Mutational analysis of a nanobody designed against a Stappia histidine kinase

The target is a histidine kinase from Stappia sp., possibly a single domain of it: MRNAFLVLALSIGFPTGSTAFAMDADQRSASGTAQLSAGEIERRRTKLRTQSAGASASRLRADVIELAKLAKAHVADVGPSQAVRDFADREWTRLANGLHLWGVTMTGESWFDMGHPELVGTNASAMSDIEGRYWARLARESAEGTGKAVFSLVFPHPRTRQSATGYHTCFLMPDRIRILCAGAFEDKNG

The starting nanobody, numbered sequentially rather than by an antibody scheme, is: QVQLQESGGGLVQPGGSLRLSCAASGDGFSKYDVGWYRQAPGHQRELVAVKKTDGSTDYTESVKGRFTISRDNARKMVYLQMNSLKPEDTAVYYCNAQRIPTRPDYVMPILYWGQGTQVTVSS

This is the structural model for those sequences.
Amino acid sequence: MRNAFLVLALSIGFPTGSTAFAMDADQRSASGTAQLSAGEIERRRTKLRTQSAGASASRLRADVIELAKLAKAHVADVGPSQAVRDFADREWTRLANGLHLWGVTMTGESWFDMGHPELVGTNASAMSDIEGRYWARLARESAEGTGKAVFSLVFPHPRTRQSATGYHTCFLMPDRIRILCAGAFEDKNG
Amino acid sequence: QVQLQESGGGLVQPGGSLRLSCAASGDGFSKYDVGWYRQAPGHQRELVAVKKTDGSTDYTESVKGRFTISRDNARKMVYLQMNSLKPEDTAVYYCNAQRIPTRPDYVMPILYWGQGTQVTVSS
């Protein structure tokens, strides 16, 4: 629903000053790049929370991309400071199939990690997966090209410690310093 | 942050023994599960043995009864005693420290690796 006067809830184009959003009757509709509403973010996040266990690799990859998209949209909706506080809440941390958020900075410092809160503020640049991939470096690729990085990592499964493939999608936060990532990994042994 | 350095690799004949050592430095060693992984050329790095913080130990099936992992938290050391070595045990062996998430939310484990030590079993 659009405001009768058109404007305040609209996605941010790059208007300058008094060039009102007059033409974007609405930029959301015209460009196809409109900000997701809070209700749509909640609905789609709920779908990720309520999915059945045992997702296939292709489903996990798609869900990781979806979670990253929703997190990015949430940042745009409520601003980065409020979004970061929200990401620690159960609505974002209790998702199906091991879907989760994590974050490093452009210099490799961990800034968000609900599973390892004691590591926040430490530098992760020397950390690698089983295959020798430096995941903080891979996350930094989100600052280039399309503005996101999509990659896989291999980690010990928490129960069996055998190799488990994980899927990750990262984007650069508006401050251009913090990188936020969505991830999940296959649970074929559990 | 933990740094790891392996030693004790070498060339041995089939049926021989080696003992690998891993010296850890940095804070919090006792809070990490520790283990050994190995990688033969052209293969993915695979689990060999892990010693968890709760004292339990797991081995990959092909080394059970031949290899023994141990740790000394006071000295920050991890050991792998390898007996009855076979040509298929030839690989680079990596010391590893793992922090598995403490929360029910499933998040990326924290891993630290050594640089590796070569073990070659050949006649």
């Amino acid at each position: 629903m659009r405001n009768a006067f058109l404007v305040l809830a609209l996605s941010i184009g790059f208007p300058t000053g008094s060039t009102a959003f007059a033409m974007d009757a609405d930029q959301r509709s015209a460009s196809g790049t409109a900000q997701l509403s809070a209700g749509e973010i909640e609905r789609r996040r709920t779908k990720l929370r309520t999915q059945s266990a045992g997702a296939s690799a292709s489903r996990l990859r798609a869900d990781v991309i979806e979670l990253a998209k929703l997190a990015k949209a949430h940042v745009a909706d409520v601003g980065p400071s409020q979004a970061v506080r929200d990401f620690a809440d159960r609505e974002w941390t209790r998702l199906a199939n091991g879907l989760h958020l994590w974050g490093v900075t452009m210099t490799g410092e961990s800034w968000f990690d609900m599973g390892h809160p004691e590591l926040v503020g430490t530098n992760a640049s020397a950390m690698s997966d089983i295959e020798g991939r430096y995941w903080a470096r891979l996350a930094r690729e989100s600052a280039e090209g399309t503005g996101k990085a999509v990659f896989s990592l291999v980690f010990p499964h928490p129960r069996t410690r055998q190799s488990a493939t994980g899927y990750h999608t990262c984007f650069l936060m508006p401050d251009r310093i913090r990188i936020l990532c969505a991830g999940a990994f296959e649970d074929k042994n559990g | 942050q933990v740094q790891l350095q392996e030693s004790g690799g070498g060339l041995v004949q089939p049926g021989g023994s080696l003992r690998l050592s891993c010296a850890a430095s940095g804070d919090g060693f006792s809070k990490y599960d520790v283990g050994w992984y190995r990688q033969a050329p052209g293969h993915q790095r695979e689990l060999v043995a892990v010693k968890k913080t709760d004292g339990s130990t797991d081995y990959t099936e092909s080394v059970k009864g031949r290899f023994t992992i141990s740790r000394d938290n006071a000295r920050k050391m991890v050991y792998l005693q390898m007996n009855s070595l076979k040509p298929e045990d030839t690989a680079v062996y990596y010391c590893n420290a793992q922090r598995i998430p403490t929360r029910p939310d499933y998040v990326m484990p924290i891993l630290y690796w050594g640089q590796g030590t070569q073990v070659t079993v050949s006649s």

All structures here are predictions, and every change in binding is a model's assessment of them, not a measurement.

The first candidate, D33G/R99H, ranks about level with the starting design, which remains the incumbent. The nanobody loses two salt bridges, from Asp33 in CDR1 to target Arg161 and from Arg99 in CDR3 to target Glu118. His99 instead hydrogen-bonds to target His116, so perhaps the new bonds compensate or the bridges contribute little.

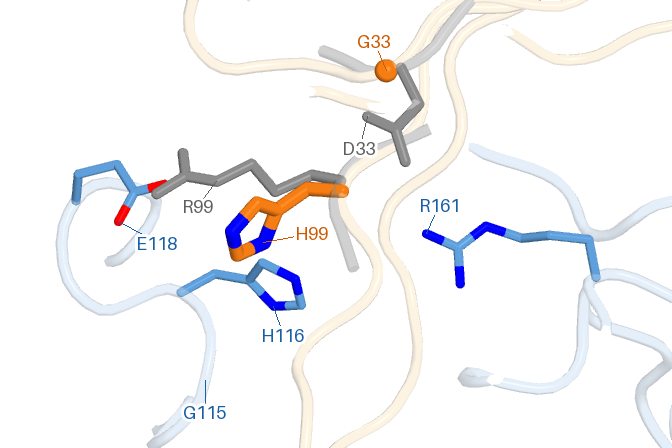
D33G/R99H near target His116, Glu118 and Arg161, with old side chains gray, new ones orange and target residues blue. Throughout, dashed lines are the polar contacts of just the one model drawn; the text follows the consensus of the predictions, so the two can differ.

I110L/L111I, in CDR3, underperforms severely in silico. Leu110 retains the contacts with target His116 and Leu119 and adds Met127, but Ile111 loses target Asp129 while keeping Phe155 and Pro156. The backbone hydrogen bond between nanobody Thr102 and target Gly115 also disappears. Both mutations preserve size and hydrophobicity, which suggests that side-chain shape matters here.

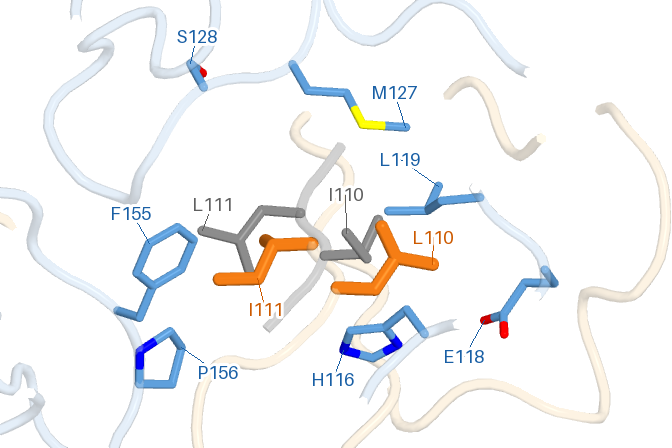
I110L/L111I beside target His116, Leu119, Met127, Phe155 and Pro156.

D105N/L111I is predicted to diminish binding sharply. In CDR3, Asp105 has no stable partner, and its replacement only grazes target Gly98 and His100. Ile111 again loses target Asp129. Suspicion falls on this shared mutation, perhaps because isoleucine branches closer to the backbone than leucine, although it is not tested alone.

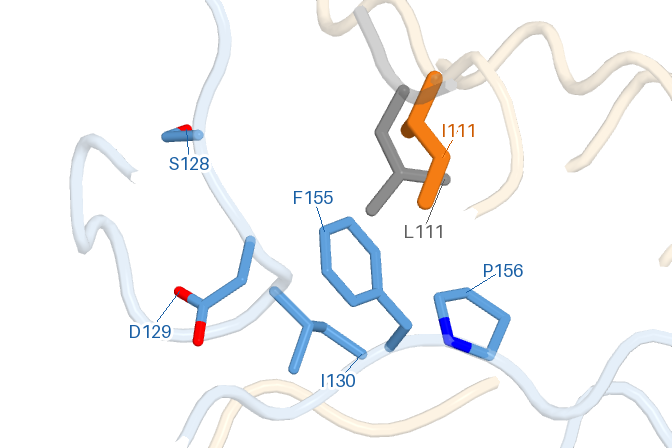
L111I with target Asp129, Ile130, Phe155 and Pro156.

L111F/Y112M ranks far worse than the incumbent. Leu111 normally rests against target Asp129, Phe155 and Pro156, and neighboring Tyr112 against target Met127. The candidate cannot be placed reliably on the target, so its contacts offer no explanation.

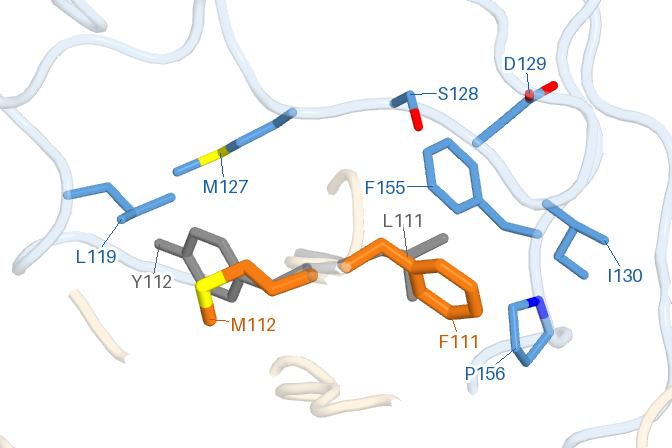
L111F/Y112M with target Met127, Asp129, Phe155 and Pro156.

The single CDR3 mutation M108P is expected to enhance affinity, and this candidate becomes the incumbent. Proline preserves methionine's backbone hydrogen bond to target His116 and its contact with Phe155, while also reaching target Phe185. Its compact ring plausibly suits these aromatic residues and may stiffen the loop in a useful conformation.

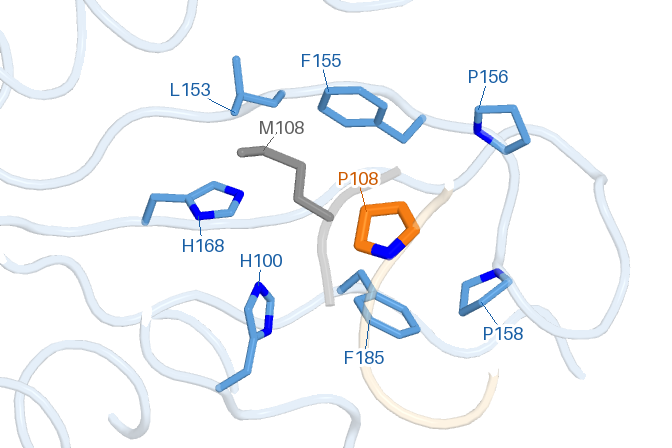
M108P among target His100, Phe155, Pro156 and Phe185.

Added to that design, P101S/V107L outperforms it in silico and is carried forward. Within CDR3, Ser101 exchanges proline's contact with target His116 for a hydrogen bond to the backbone of Gly115. Leu107 stays against target His100 and touches Met114 in place of Gly115, while nanobody Tyr106 gains a hydrogen bond to the backbone of target Thr93. Either the new polar bonds or the larger hydrophobic side chain could be responsible.

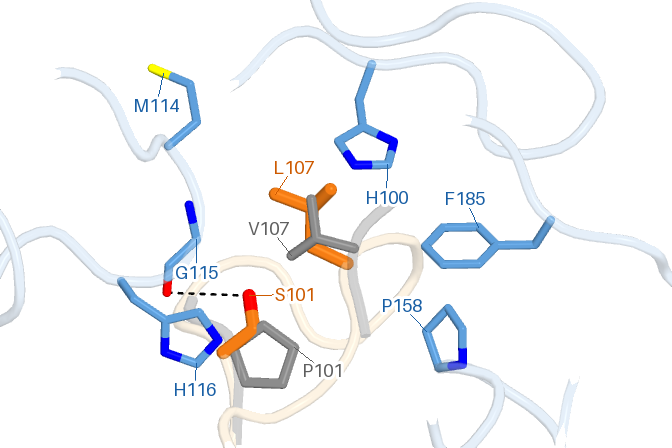
P101S/V107L beside target His100, Met114, Gly115 and His116.

S101T/P108S is expected to reduce affinity substantially. Thr101 still touches target Gly115 but forms no hydrogen bond to it, and Ser108 keeps its backbone bond to target His116 while leaving Phe155 and Phe185. The nanobody shifts, bringing its framework against target Arg161 and Ser163. Serine may be a poor substitute for proline on an aromatic surface, though the two mutations cannot be separated.

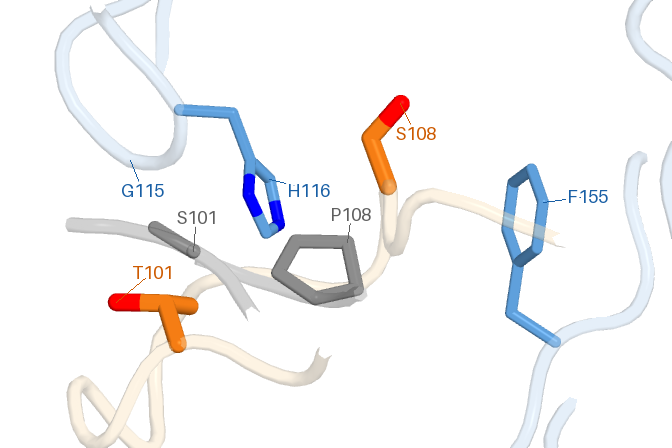
S101T/P108S near target Gly115, His116 and Phe155, with the old binder overlaid on the new pose.

P109F, also in CDR3, ranks much worse. Whereas Pro109 lies against target Pro156, phenylalanine reaches target Trp102, Trp135, Phe155 and His168. However, nanobody Tyr106, Leu107 and Pro108 lose their respective contacts with target Thr93, His100 and Phe185. The large ring appears to win its own contacts at the expense of the surrounding loop.

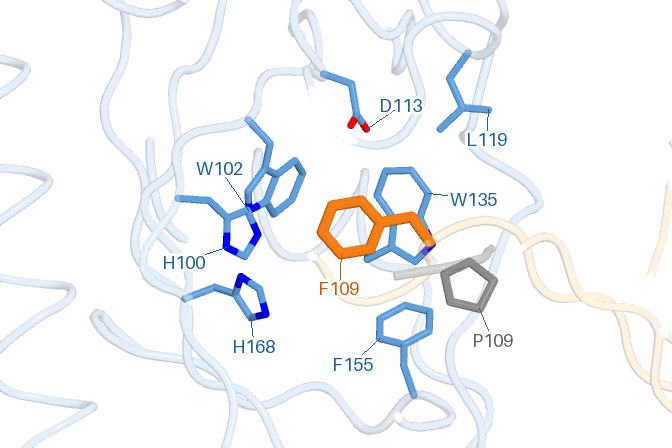
P109F among target Trp102, Trp135, Phe155 and His168, with the old binder overlaid on the new pose.

D33E/L111E is predicted to diminish binding greatly, and the model finds no dependable bound arrangement. Glu33 conserves the charge that pairs with target Arg161. Glu111, by contrast, introduces a carboxylate where leucine meets target Ile130, Phe155, Pro156 and the acidic Asp129, making it the likelier cause on chemical grounds.

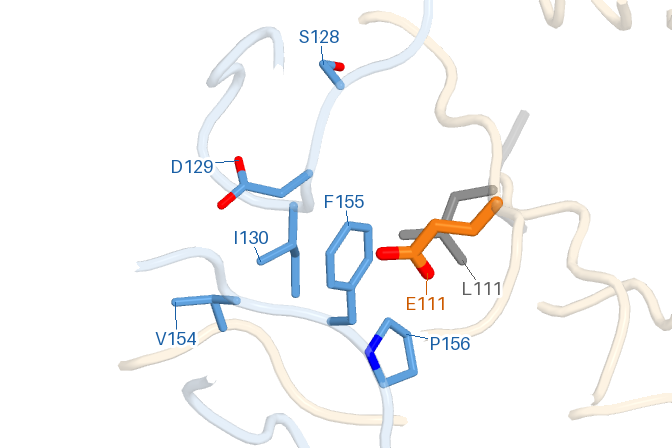
L111E with target Asp129, Ile130, Phe155 and Pro156.

With R99Y/Y106M, predicted binding is essentially unchanged, and the incumbent stands. Tyr99 contacts target Glu118 as arginine does. Met106 cannot supply tyrosine's hydrogen bond to target Thr93 and only brushes the nearby surface, but nanobody Arg103 takes over that backbone partner, possibly offsetting the loss.

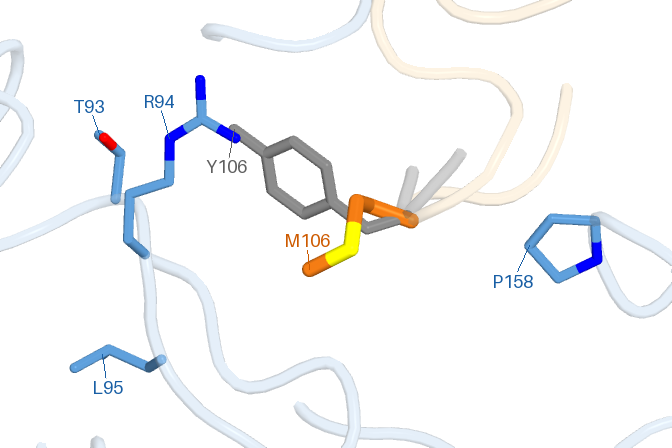
Y106M near target Thr93, Arg94, Leu95 and Pro158.

L107F/Y112V is predicted to boost binding and supplies the new incumbent. Phe107 covers target Gly115 as well as His100 and Met114, whereas Val112 gives up the contact with target Met127. Nanobody Arg103 replaces Tyr106 in bonding to target Thr93, and nanobody Pro104 settles against target Pro158. Broader aromatic packing is a plausible explanation, but neither mutation is isolated.

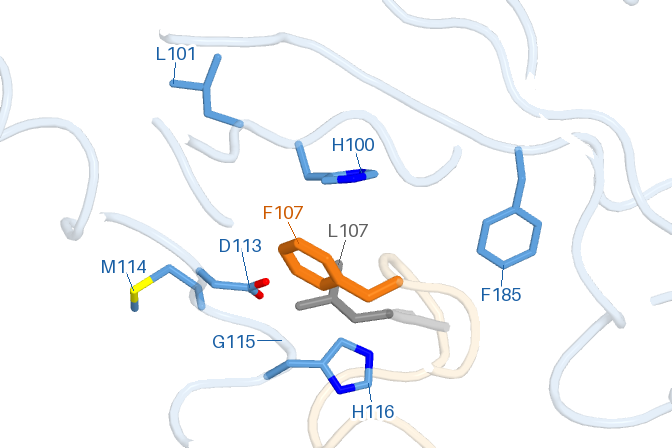
L107F beside target His100, Met114 and Gly115.

P108T/P109Q ranks far worse than this incumbent. Thr108 retains target His116 and Phe155 but loses Phe185, while Gln109 trades target Pro156 for Phe155 and a hydrogen bond to His116. The nanobody moves, and the backbone bond from its Thr102 to target Gly115 breaks. Removing two adjacent prolines may loosen a loop conformation on which several contacts depend.

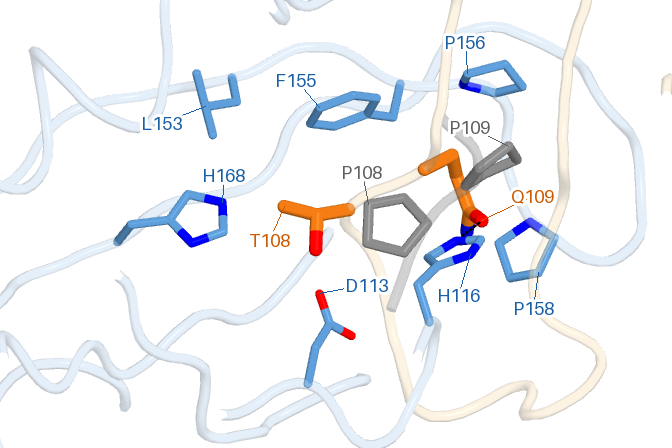
P108T/P109Q near target His116, Phe155 and Pro156, with the old binder overlaid on the new pose.

For P108K/L111V, the expected reduction in affinity is large. The complex is too uncertain for new contacts to be assigned. Chemically, lysine brings a charge to the site facing target Phe155 and Phe185, and valine puts a shorter side chain beside target Ile130 and Pro156; either could be disruptive.

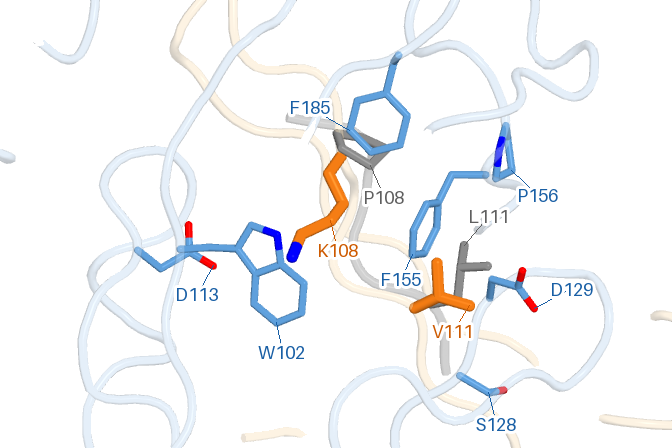
P108K/L111V with target Asp129, Phe155, Pro156 and Phe185.

K52Q/F107V underperforms in silico. In CDR2, Gln52 removes a positive charge close to target Arg161, but also most of the contact with it. Val107 keeps target His100 and Gly115 without reaching Met114. Nanobody Arg99 and Arg103 also lose their bonds to target Glu118 and Thr93, respectively. Any relief of charge repulsion seems outweighed by these losses.

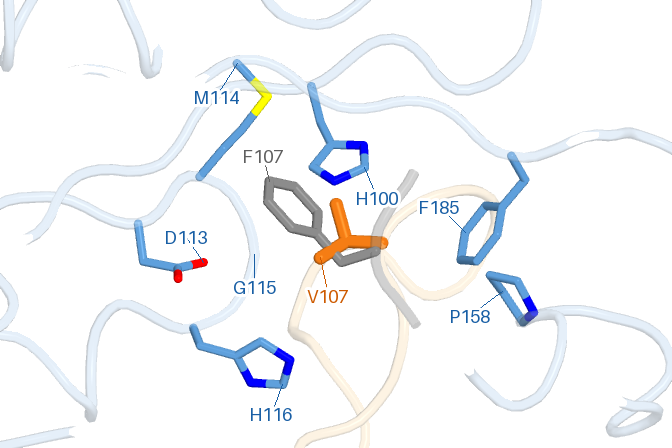
F107V beside target His100, Met114 and Gly115.

F107V/P109I is predicted to diminish binding markedly. Val107 leaves target His100, Met114 and Gly115 for His116, Phe155 and Phe185, the usual partners of nanobody Pro108. Ile109 likewise moves from target Pro156 to His116 and Leu119, which normally meet nanobody Ile110. The loop appears to slip by one residue, and its Pro104 and Tyr106 also lose contacts.

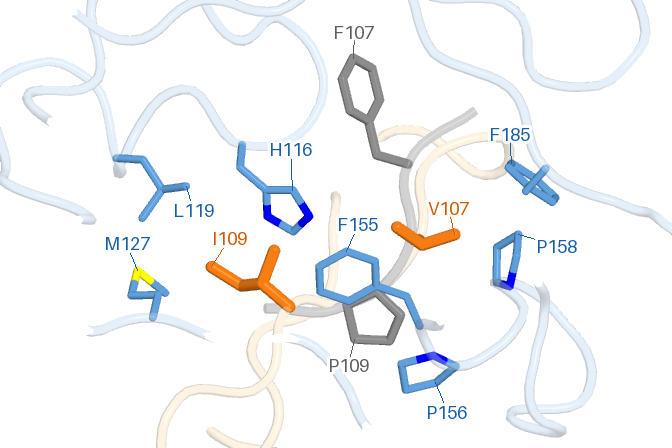
F107V/P109I among target His116, Leu119, Phe155 and Phe185.

The best design overall carries P101S/V107F/M108P/Y112V and ranks far better than the start, with a confidently predicted interface. Its sequence is: QVQLQESGGGLVQPGGSLRLSCAASGDGFSKYDVGWYRQAPGHQRELVAVKKTDGSTDYTESVKGRFTISRDNARKMVYLQMNSLKPEDTAVYYCNAQRISTRPDYFPPILVWGQGTQVTVSS

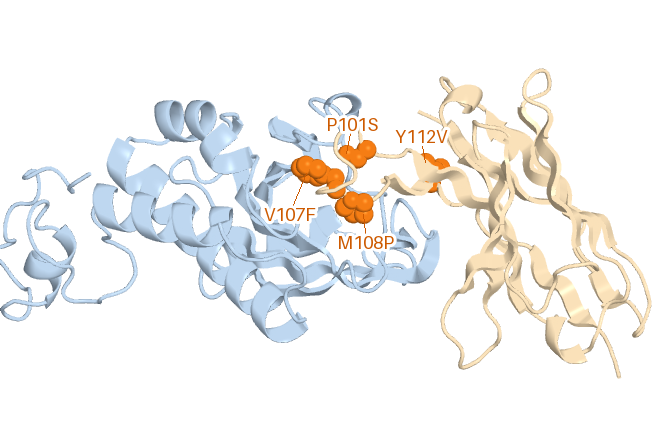
The final complex, with the target pale blue, the nanobody pale orange and the P101S/V107F/M108P/Y112V side chains as orange spheres.

The predictions favor an interface carried mainly by CDR3. Its core is Pro108 against target Phe155 and Phe185, Pro109 against target Pro156, and Leu111 among target Asp129, Ile130, Phe155 and Pro156, with nanobody Ile110 covering target His116 and Leu119. Paired mutations further suggest a large hydrophobic residue at 107, spanning target His100 and Met114, and a small hydrogen-bonding residue at 101, facing the backbone of target Gly115. Nanobody positions 33, 99, 106 and 112 appear more tolerant. The changes to avoid are replacement of either core proline and any departure from leucine at 111, even a conservative one: every such candidate ranks far worse, although most carry a second mutation. New contacts seem worthwhile only when the rest of the loop stays in place.